Scientist: The binder covers a mostly helical surface near the C-terminus of a type I restriction modification DNA specificity domain-containing protein from Actinomycetes.

The target is: MRTVGSIMELKRRSVRVEPDAVYREIGLRSFGRGVFHKPSVTGQSLGTKKIFAIEAGDLLFSSVFAWEGAVARAAEAEQGRVGSHRFMTYVLDDAVADADYLRFFFLSVSGLEVLRRCSPGGAGRNKTLGIKSFHAAQIPLPPLPEQQRIARMLLTAEQISQRFGSEYEQRAEACRVSLLNAAFTGKL

The starting minibinder is: MSSSDSEDDIEDVALMLEFASQLKKITNNPELKKKAKKIEKFPKEGKFDDAKEAFKELQKLVIEIFKV

Here is the predicted structure of the unmutated complex.
Amino acid sequence: MRTVGSIMELKRRSVRVEPDAVYREIGLRSFGRGVFHKPSVTGQSLGTKKIFAIEAGDLLFSSVFAWEGAVARAAEAEQGRVGSHRFMTYVLDDAVADADYLRFFFLSVSGLEVLRRCSPGGAGRNKTLGIKSFHAAQIPLPPLPEQQRIARMLLTAEQISQRFGSEYEQRAEACRVSLLNAAFTGKL
Amino acid sequence: MSSSDSEDDIEDVALMLEFASQLKKITNNPELKKKAKKIEKFPKEGKFDDAKEAFKELQKLVIEIFKV
């Protein structure tokens, strides 16, 4: 068990908005559905909006939707794109933690419970992830080789669920979810 | 190559084999290990339909063992 704050660092890479420059924003879907790319906008259109640079390898959380699985890993396609202040971008030490292992953990039942506990709120869907409570939360962090084995299996299960058509979709997804949730409880 | 056999079948079975291999390495469950090993036999003999059926059985067993 390690605290989140000991595993990864919140990075805010402020970008000075230039009126004539073009900016490529990203959004983050709930339920583990990942990143999407918004239409390009000019700096003039952004006005005084604060934006922050995204780098490939970042672990991304939506500050208001993390509790329902708005968690993703930035890939090469996201390198140099920007996000609003609602994006919490984290940098990991690759020698200590595997980014896909952490992504899958936070999408599992165990990890979603951590995010929900750290995201107090009213009746509305927007529940802000509290930075202090999130960084103090303890999560399972096995040795890196074990993290990598778990991540490889879960990546393969994810690819299977995405690849097979409607006749296999329900079974493949159920299998993926079963493995995802079992992988972080020691029950495999 | 028939119209029912395709590069997609080869890629599908390759993905099933990778999953079975990874699950076999991780799990302590002897039934899962046995089912995963069964899948590995069929593609070497060109029995892709048998591999797909064995893979369905493996998925069902995972779901049954690890009910949420």

Colleague: The binder's first and third helices lie against hydrophobic side chains flanked by arginines. It has 68 residues, so higher numbers belong to the target. Every structure and binding effect here is a computational prediction, not a measurement.

Scientist: Is E11D/F66V a stronger binder than our template, the starting design, or a weaker one?

Colleague: Weaker, by prediction, with no reliable pose. Glu11 forms a salt bridge with Arg163, and Phe66 rests on Ser178, Leu179, Ala182 and Leu188. Both replacements are shorter and may fall short of those partners.

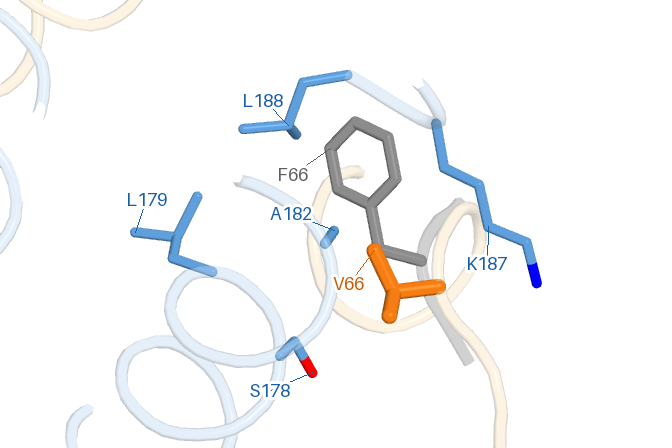
F66V near Leu179, Ala182 and Leu188, with the old side chain gray, the new one orange and target residues blue. The close-ups each come from a single predicted structure, whose polar contacts are dashed; the description keeps to bonds found in a majority of the models.

Scientist: Would I regret ordering L15E/E18D?

Colleague: Probably; predicted binding gets worse, and the pose is uncertain. Leu15 lies against Thr156, Gln159 and Ile160, where a charge may be costly to bury. Asp18 also has less reach toward Thr156 than Glu18.

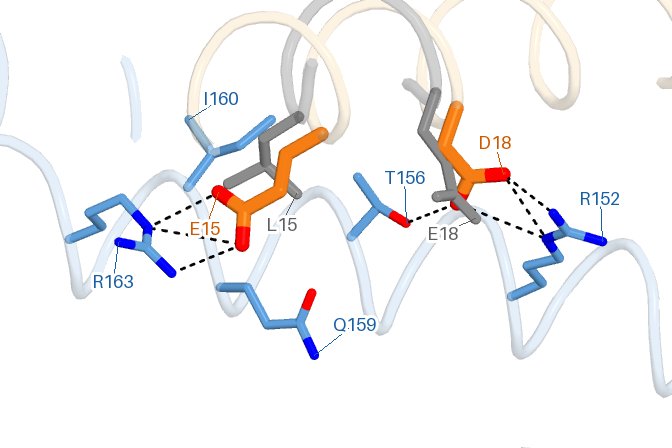
L15E/E18D beside Thr156, Gln159 and Ile160.

Scientist: Is N28K/F66Y predicted to bind more strongly?

Colleague: No, it appears comparable, so the template stays. Tyr66 keeps phenylalanine's partners, suggesting either ring fits. Lys28 gains packing and a backbone hydrogen bond with Leu188, while Lys56 loses Tyr168.

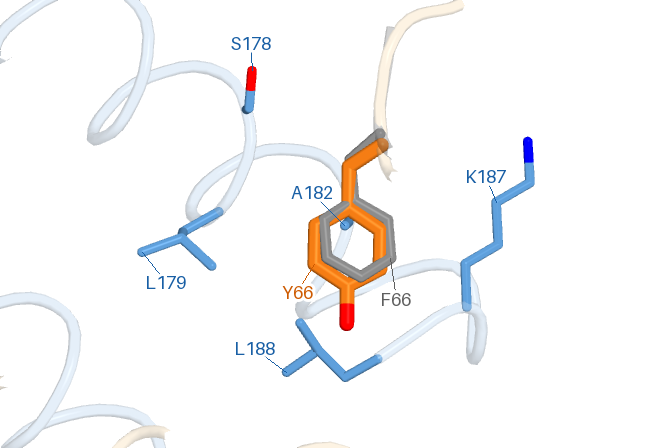
F66Y beside Leu179, Ala182 and Leu188.

Scientist: What affinity change is expected for Q22D/V62Y?

Colleague: A large decrease, with no dependable pose. Val62 nestles against Cys175 and Leu179, where tyrosine may be too bulky. Asp22 puts a short, charged group where glutamine meets Arg152 and Met153.

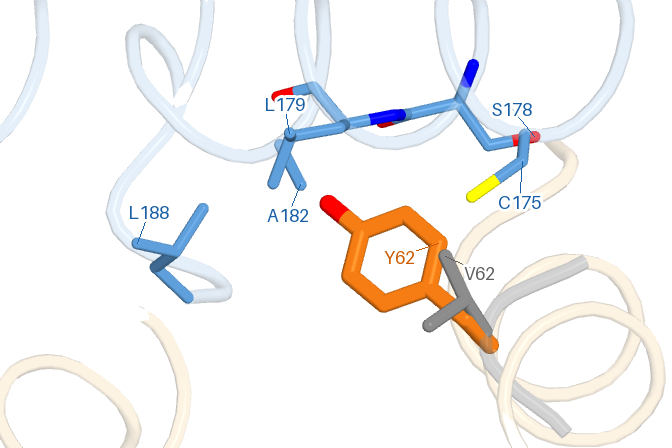
V62Y near Cys175 and Leu179.

Scientist: If we make D8V/I26F, do we lose affinity?

Colleague: Yes, predicted affinity falls, and the placement is unclear. Asp8 only grazes Arg163, whereas Ile26 fits against Arg149, Met153 and Leu188. A rigid ring might crowd that spot.

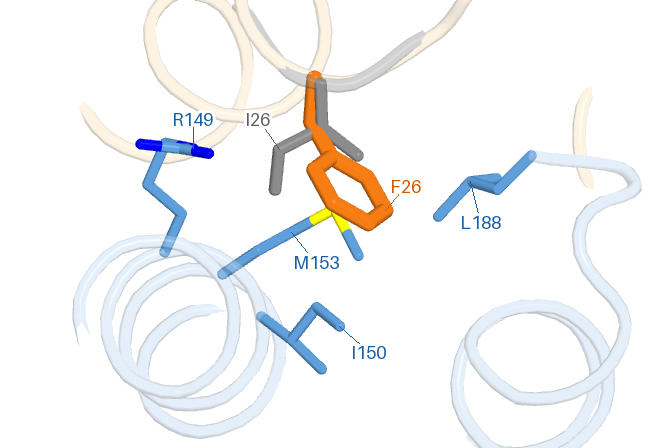
I26F beside Arg149, Met153 and Leu188.

Scientist: Can I order K60P/F66V without worrying about losing binding?

Colleague: No, predicted binding drops sharply, leaving no trustworthy pose. Lys60 leans on Arg171 from the binder's third helix, which proline probably disrupts. Valine again removes the ring at 66.

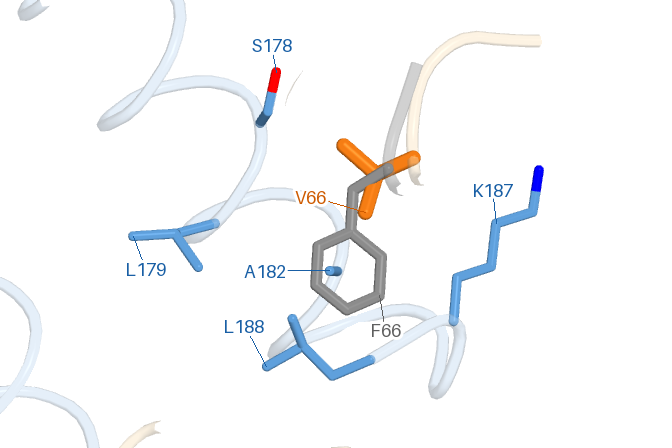
F66V near Ser178, Leu179 and Leu188.

Scientist: Which describes E11Y/D12K, stronger or weaker?

Colleague: Stronger in the prediction, so it becomes the template. Both salt bridges from these positions to Arg163 disappear. Tyr11 instead lies against that arginine, Lys12 keeps contact with Phe164, and Leu23 reaches Met153. Added packing might compensate, but the contacts don't clearly explain the gain.

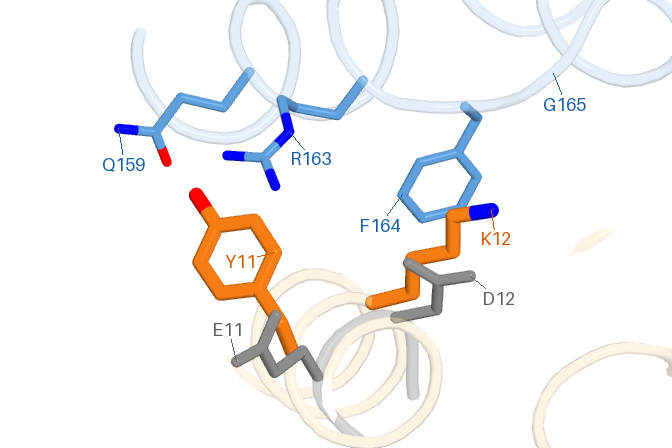
E11Y/D12K beside Arg163 and Phe164.

Scientist: Is L15H/M16W an order I'd regret?

Colleague: Probably; modelled binding worsens. His15 keeps Gln159 and Ile160 and adds Phe164, but brings polarity to a greasy patch. Trp16 gives up methionine's contact with Phe164 and merely brushes Ile160, so its bulk seems poorly used.

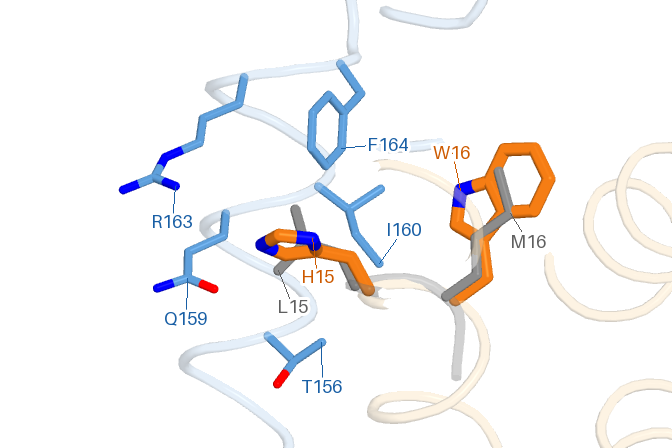
L15H/M16W near Gln159, Ile160 and Phe164.

Scientist: Should D8P/F19L/F48Y/V62I bind more strongly?

Colleague: Yes, it is predicted to, and it becomes the template. Leu19 keeps Ile160 and Leu179 while trading Ala157 for Met153. Ile62 offers Cys175 and Leu179 a slightly larger side chain. Better hydrophobic fit may outweigh losing Asp8's salt bridge to Arg163 and Phe66's contact with Leu179. Neither Pro8 nor Tyr48 steadily touches the target.

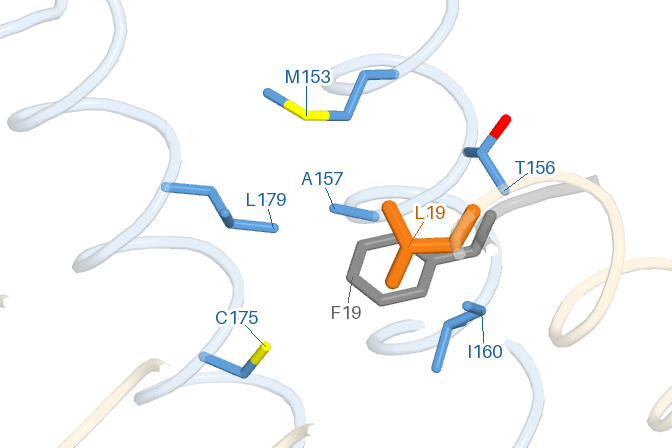
F19L among Met153, Ile160 and Leu179.

Scientist: What is the expected change for E18V/F66D?

Colleague: A steep decrease, without a settled pose. In this template Glu18 touches Thr156 and pairs with Arg152, a salt bridge valine cannot make. Asp66 puts a charge where the ring covers Ala182 and Leu188, probably a poor match.

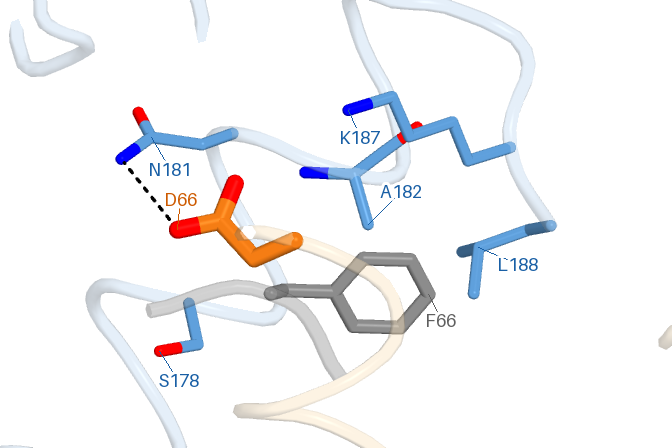
F66D near Ala182 and Leu188.

Scientist: Do we lose affinity with K12R/E18M?

Colleague: Yes, predicted affinity falls a long way, and the pose is unresolved. Methionine cannot keep Glu18's salt bridge or replace its polar tip near Thr156. Arginine might also fit against Phe164 less well than Lys12.

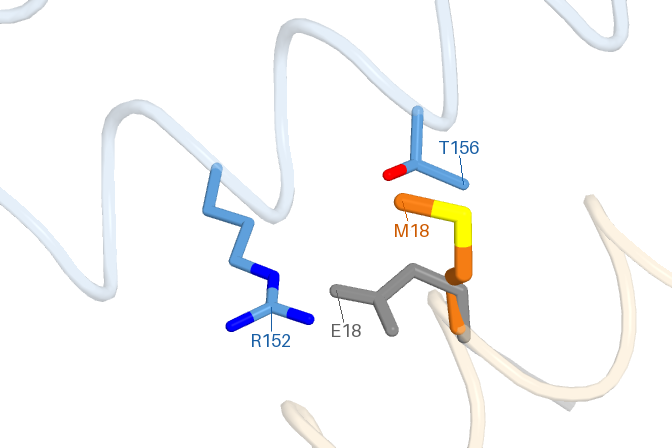
E18M near Arg152 and Thr156, with the variant laid onto the earlier design's pose.

Scientist: Can I safely order E18Q/Q59M?

Colleague: Yes, binding is predicted to improve, and this becomes the template. Gln18 gives up the Arg152 salt bridge but hydrogen-bonds to Thr156, as Gln22 now does. So position 18 may need suitable polarity more than charge. Met59 loses glutamine's hydrogen bond to Arg171, yet still lies against it and Cys175, and adds Tyr168 and Ala172. A flexible nonpolar chain seems to suit that recess.

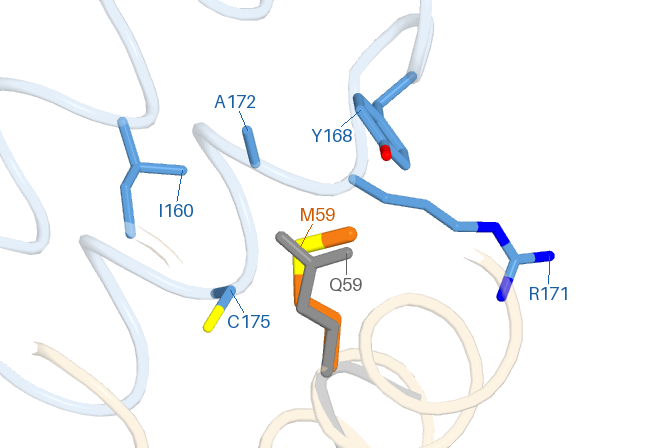
Q59M among Tyr168, Arg171, Ala172 and Cys175.

Scientist: Is Q22V/L23I/K56H/I63L stronger or weaker?

Colleague: Far weaker, by prediction, with no convincing pose. Valine cannot make Gln22's hydrogen bond to Thr156. The other substitutions reshape side chains meeting the target: Leu23 at Met153, Lys56 at Tyr168, and Ile63 at Ala174 and Cys175. Any could contribute.

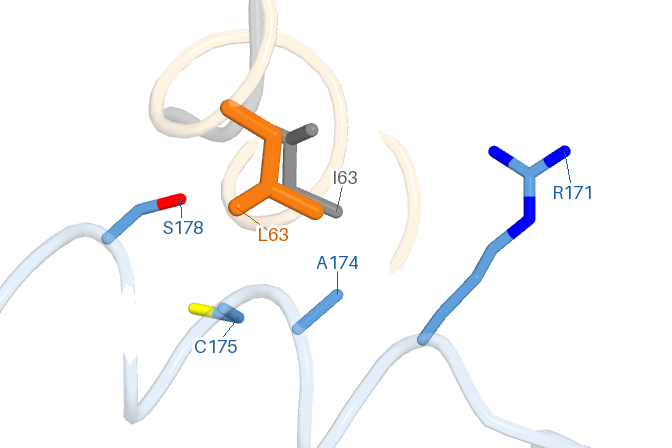
I63L near Ala174 and Cys175, with the variant superimposed on the earlier design's pose.

Scientist: Would I regret K60Y/F66Q?

Colleague: Probably; computed binding declines. Tyr60 replaces a positive charge near Arg171 with a hydrogen bond to it, which looks helpful. But Gln66 touches only Ser178, abandoning Ala182, Lys187 and Leu188. That lost cover may dominate, even though Ile65 picks up Lys187.

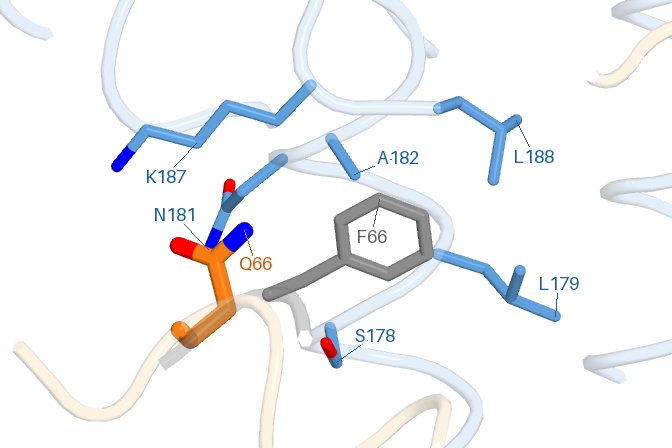
F66Q near Ser178, Ala182, Lys187 and Leu188.

Scientist: Is L19M/F55H predicted to bind more strongly?

Colleague: No, it appears to bind much more weakly. Met19 gains Ala157 but lets go of Leu179. His55 keeps Ile160 and hydrogen-bonds to Tyr168, yet is more polar than phenylalanine. Both may weaken the hydrophobic center, though the contacts hardly explain so large a drop.

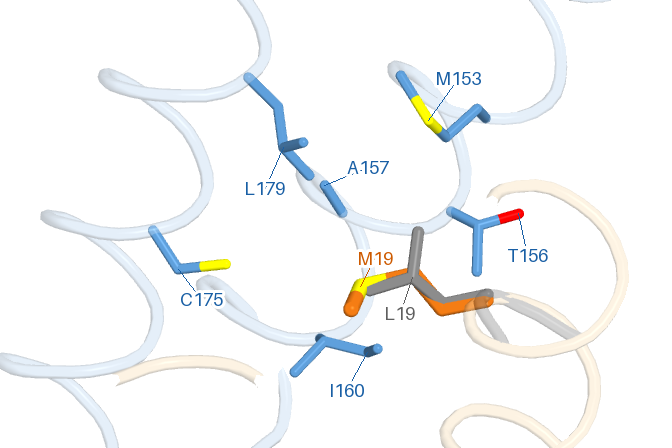
L19M near Thr156, Ala157, Ile160 and Leu179.

Scientist: What change do you expect from Y11E/K60D?

Colleague: A predicted increase, so both substitutions carry forward. Tyr11 has no lasting contact in this template, whereas Glu11 restores the salt bridge to Arg163. Asp60 turns a likely repulsion from Arg171 into another salt bridge. Complementing the arginines plausibly explains the gain.

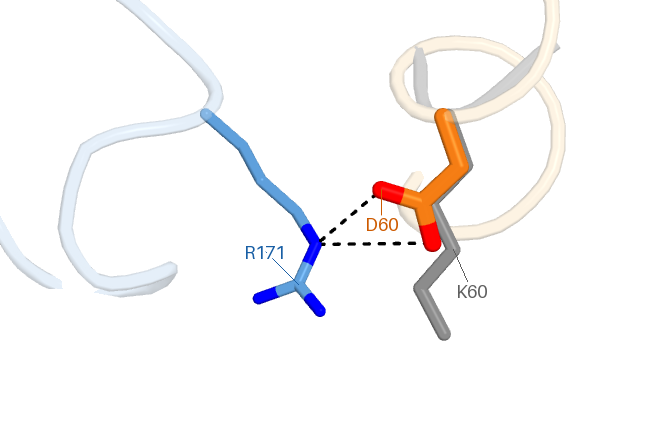
K60D beside Arg171.

Scientist: Which design is best overall?

Colleague: That last one, with a confidently modelled interface and far better predicted binding than the start. It carries D8P/D12K/E18Q/F19L/F48Y/Q59M/K60D/V62I.

Its sequence is: MSSSDSEPDIEKVALMLQLASQLKKITNNPELKKKAKKIEKFPKEGKYDDAKEAFKELMDLIIEIFKV

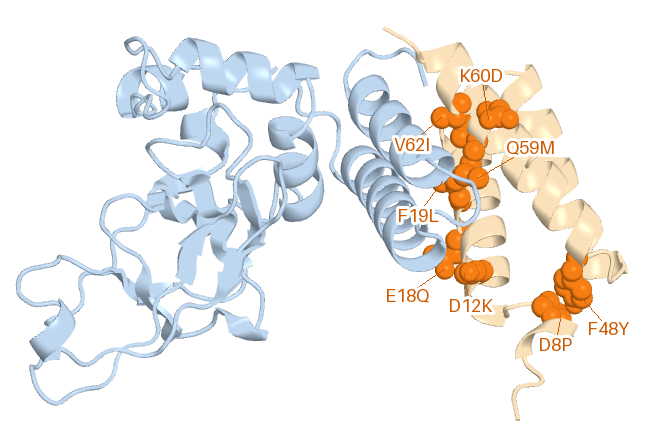
The final complex, with the target pale blue, the binder pale orange and side chains that differ from the start as orange spheres.

Scientist: So what does this target want from a binder?

Colleague: No substitution is tested alone, so individual credit is uncertain. The predictions favor a hydrophobic center: Leu15, Met16, Leu19 and Phe55 over the target's Ile160 and Phe164, Met59, Ile62 and Ile63 around Cys175, and Ile26 against Met153. Position 66 suits phenylalanine or tyrosine near Ala182 and Leu188.

Around that center, they favor glutamines at 18 and 22 for Thr156, acids at 11 and 60 for Arg163 and Arg171, and Lys12, which finally pairs with Glu167. They argue against small or polar replacements at 66, polar groups at 15 or 55, bulky rings at 16, 26 or 62, nonpolar side chains at 18, and proline within the third helix.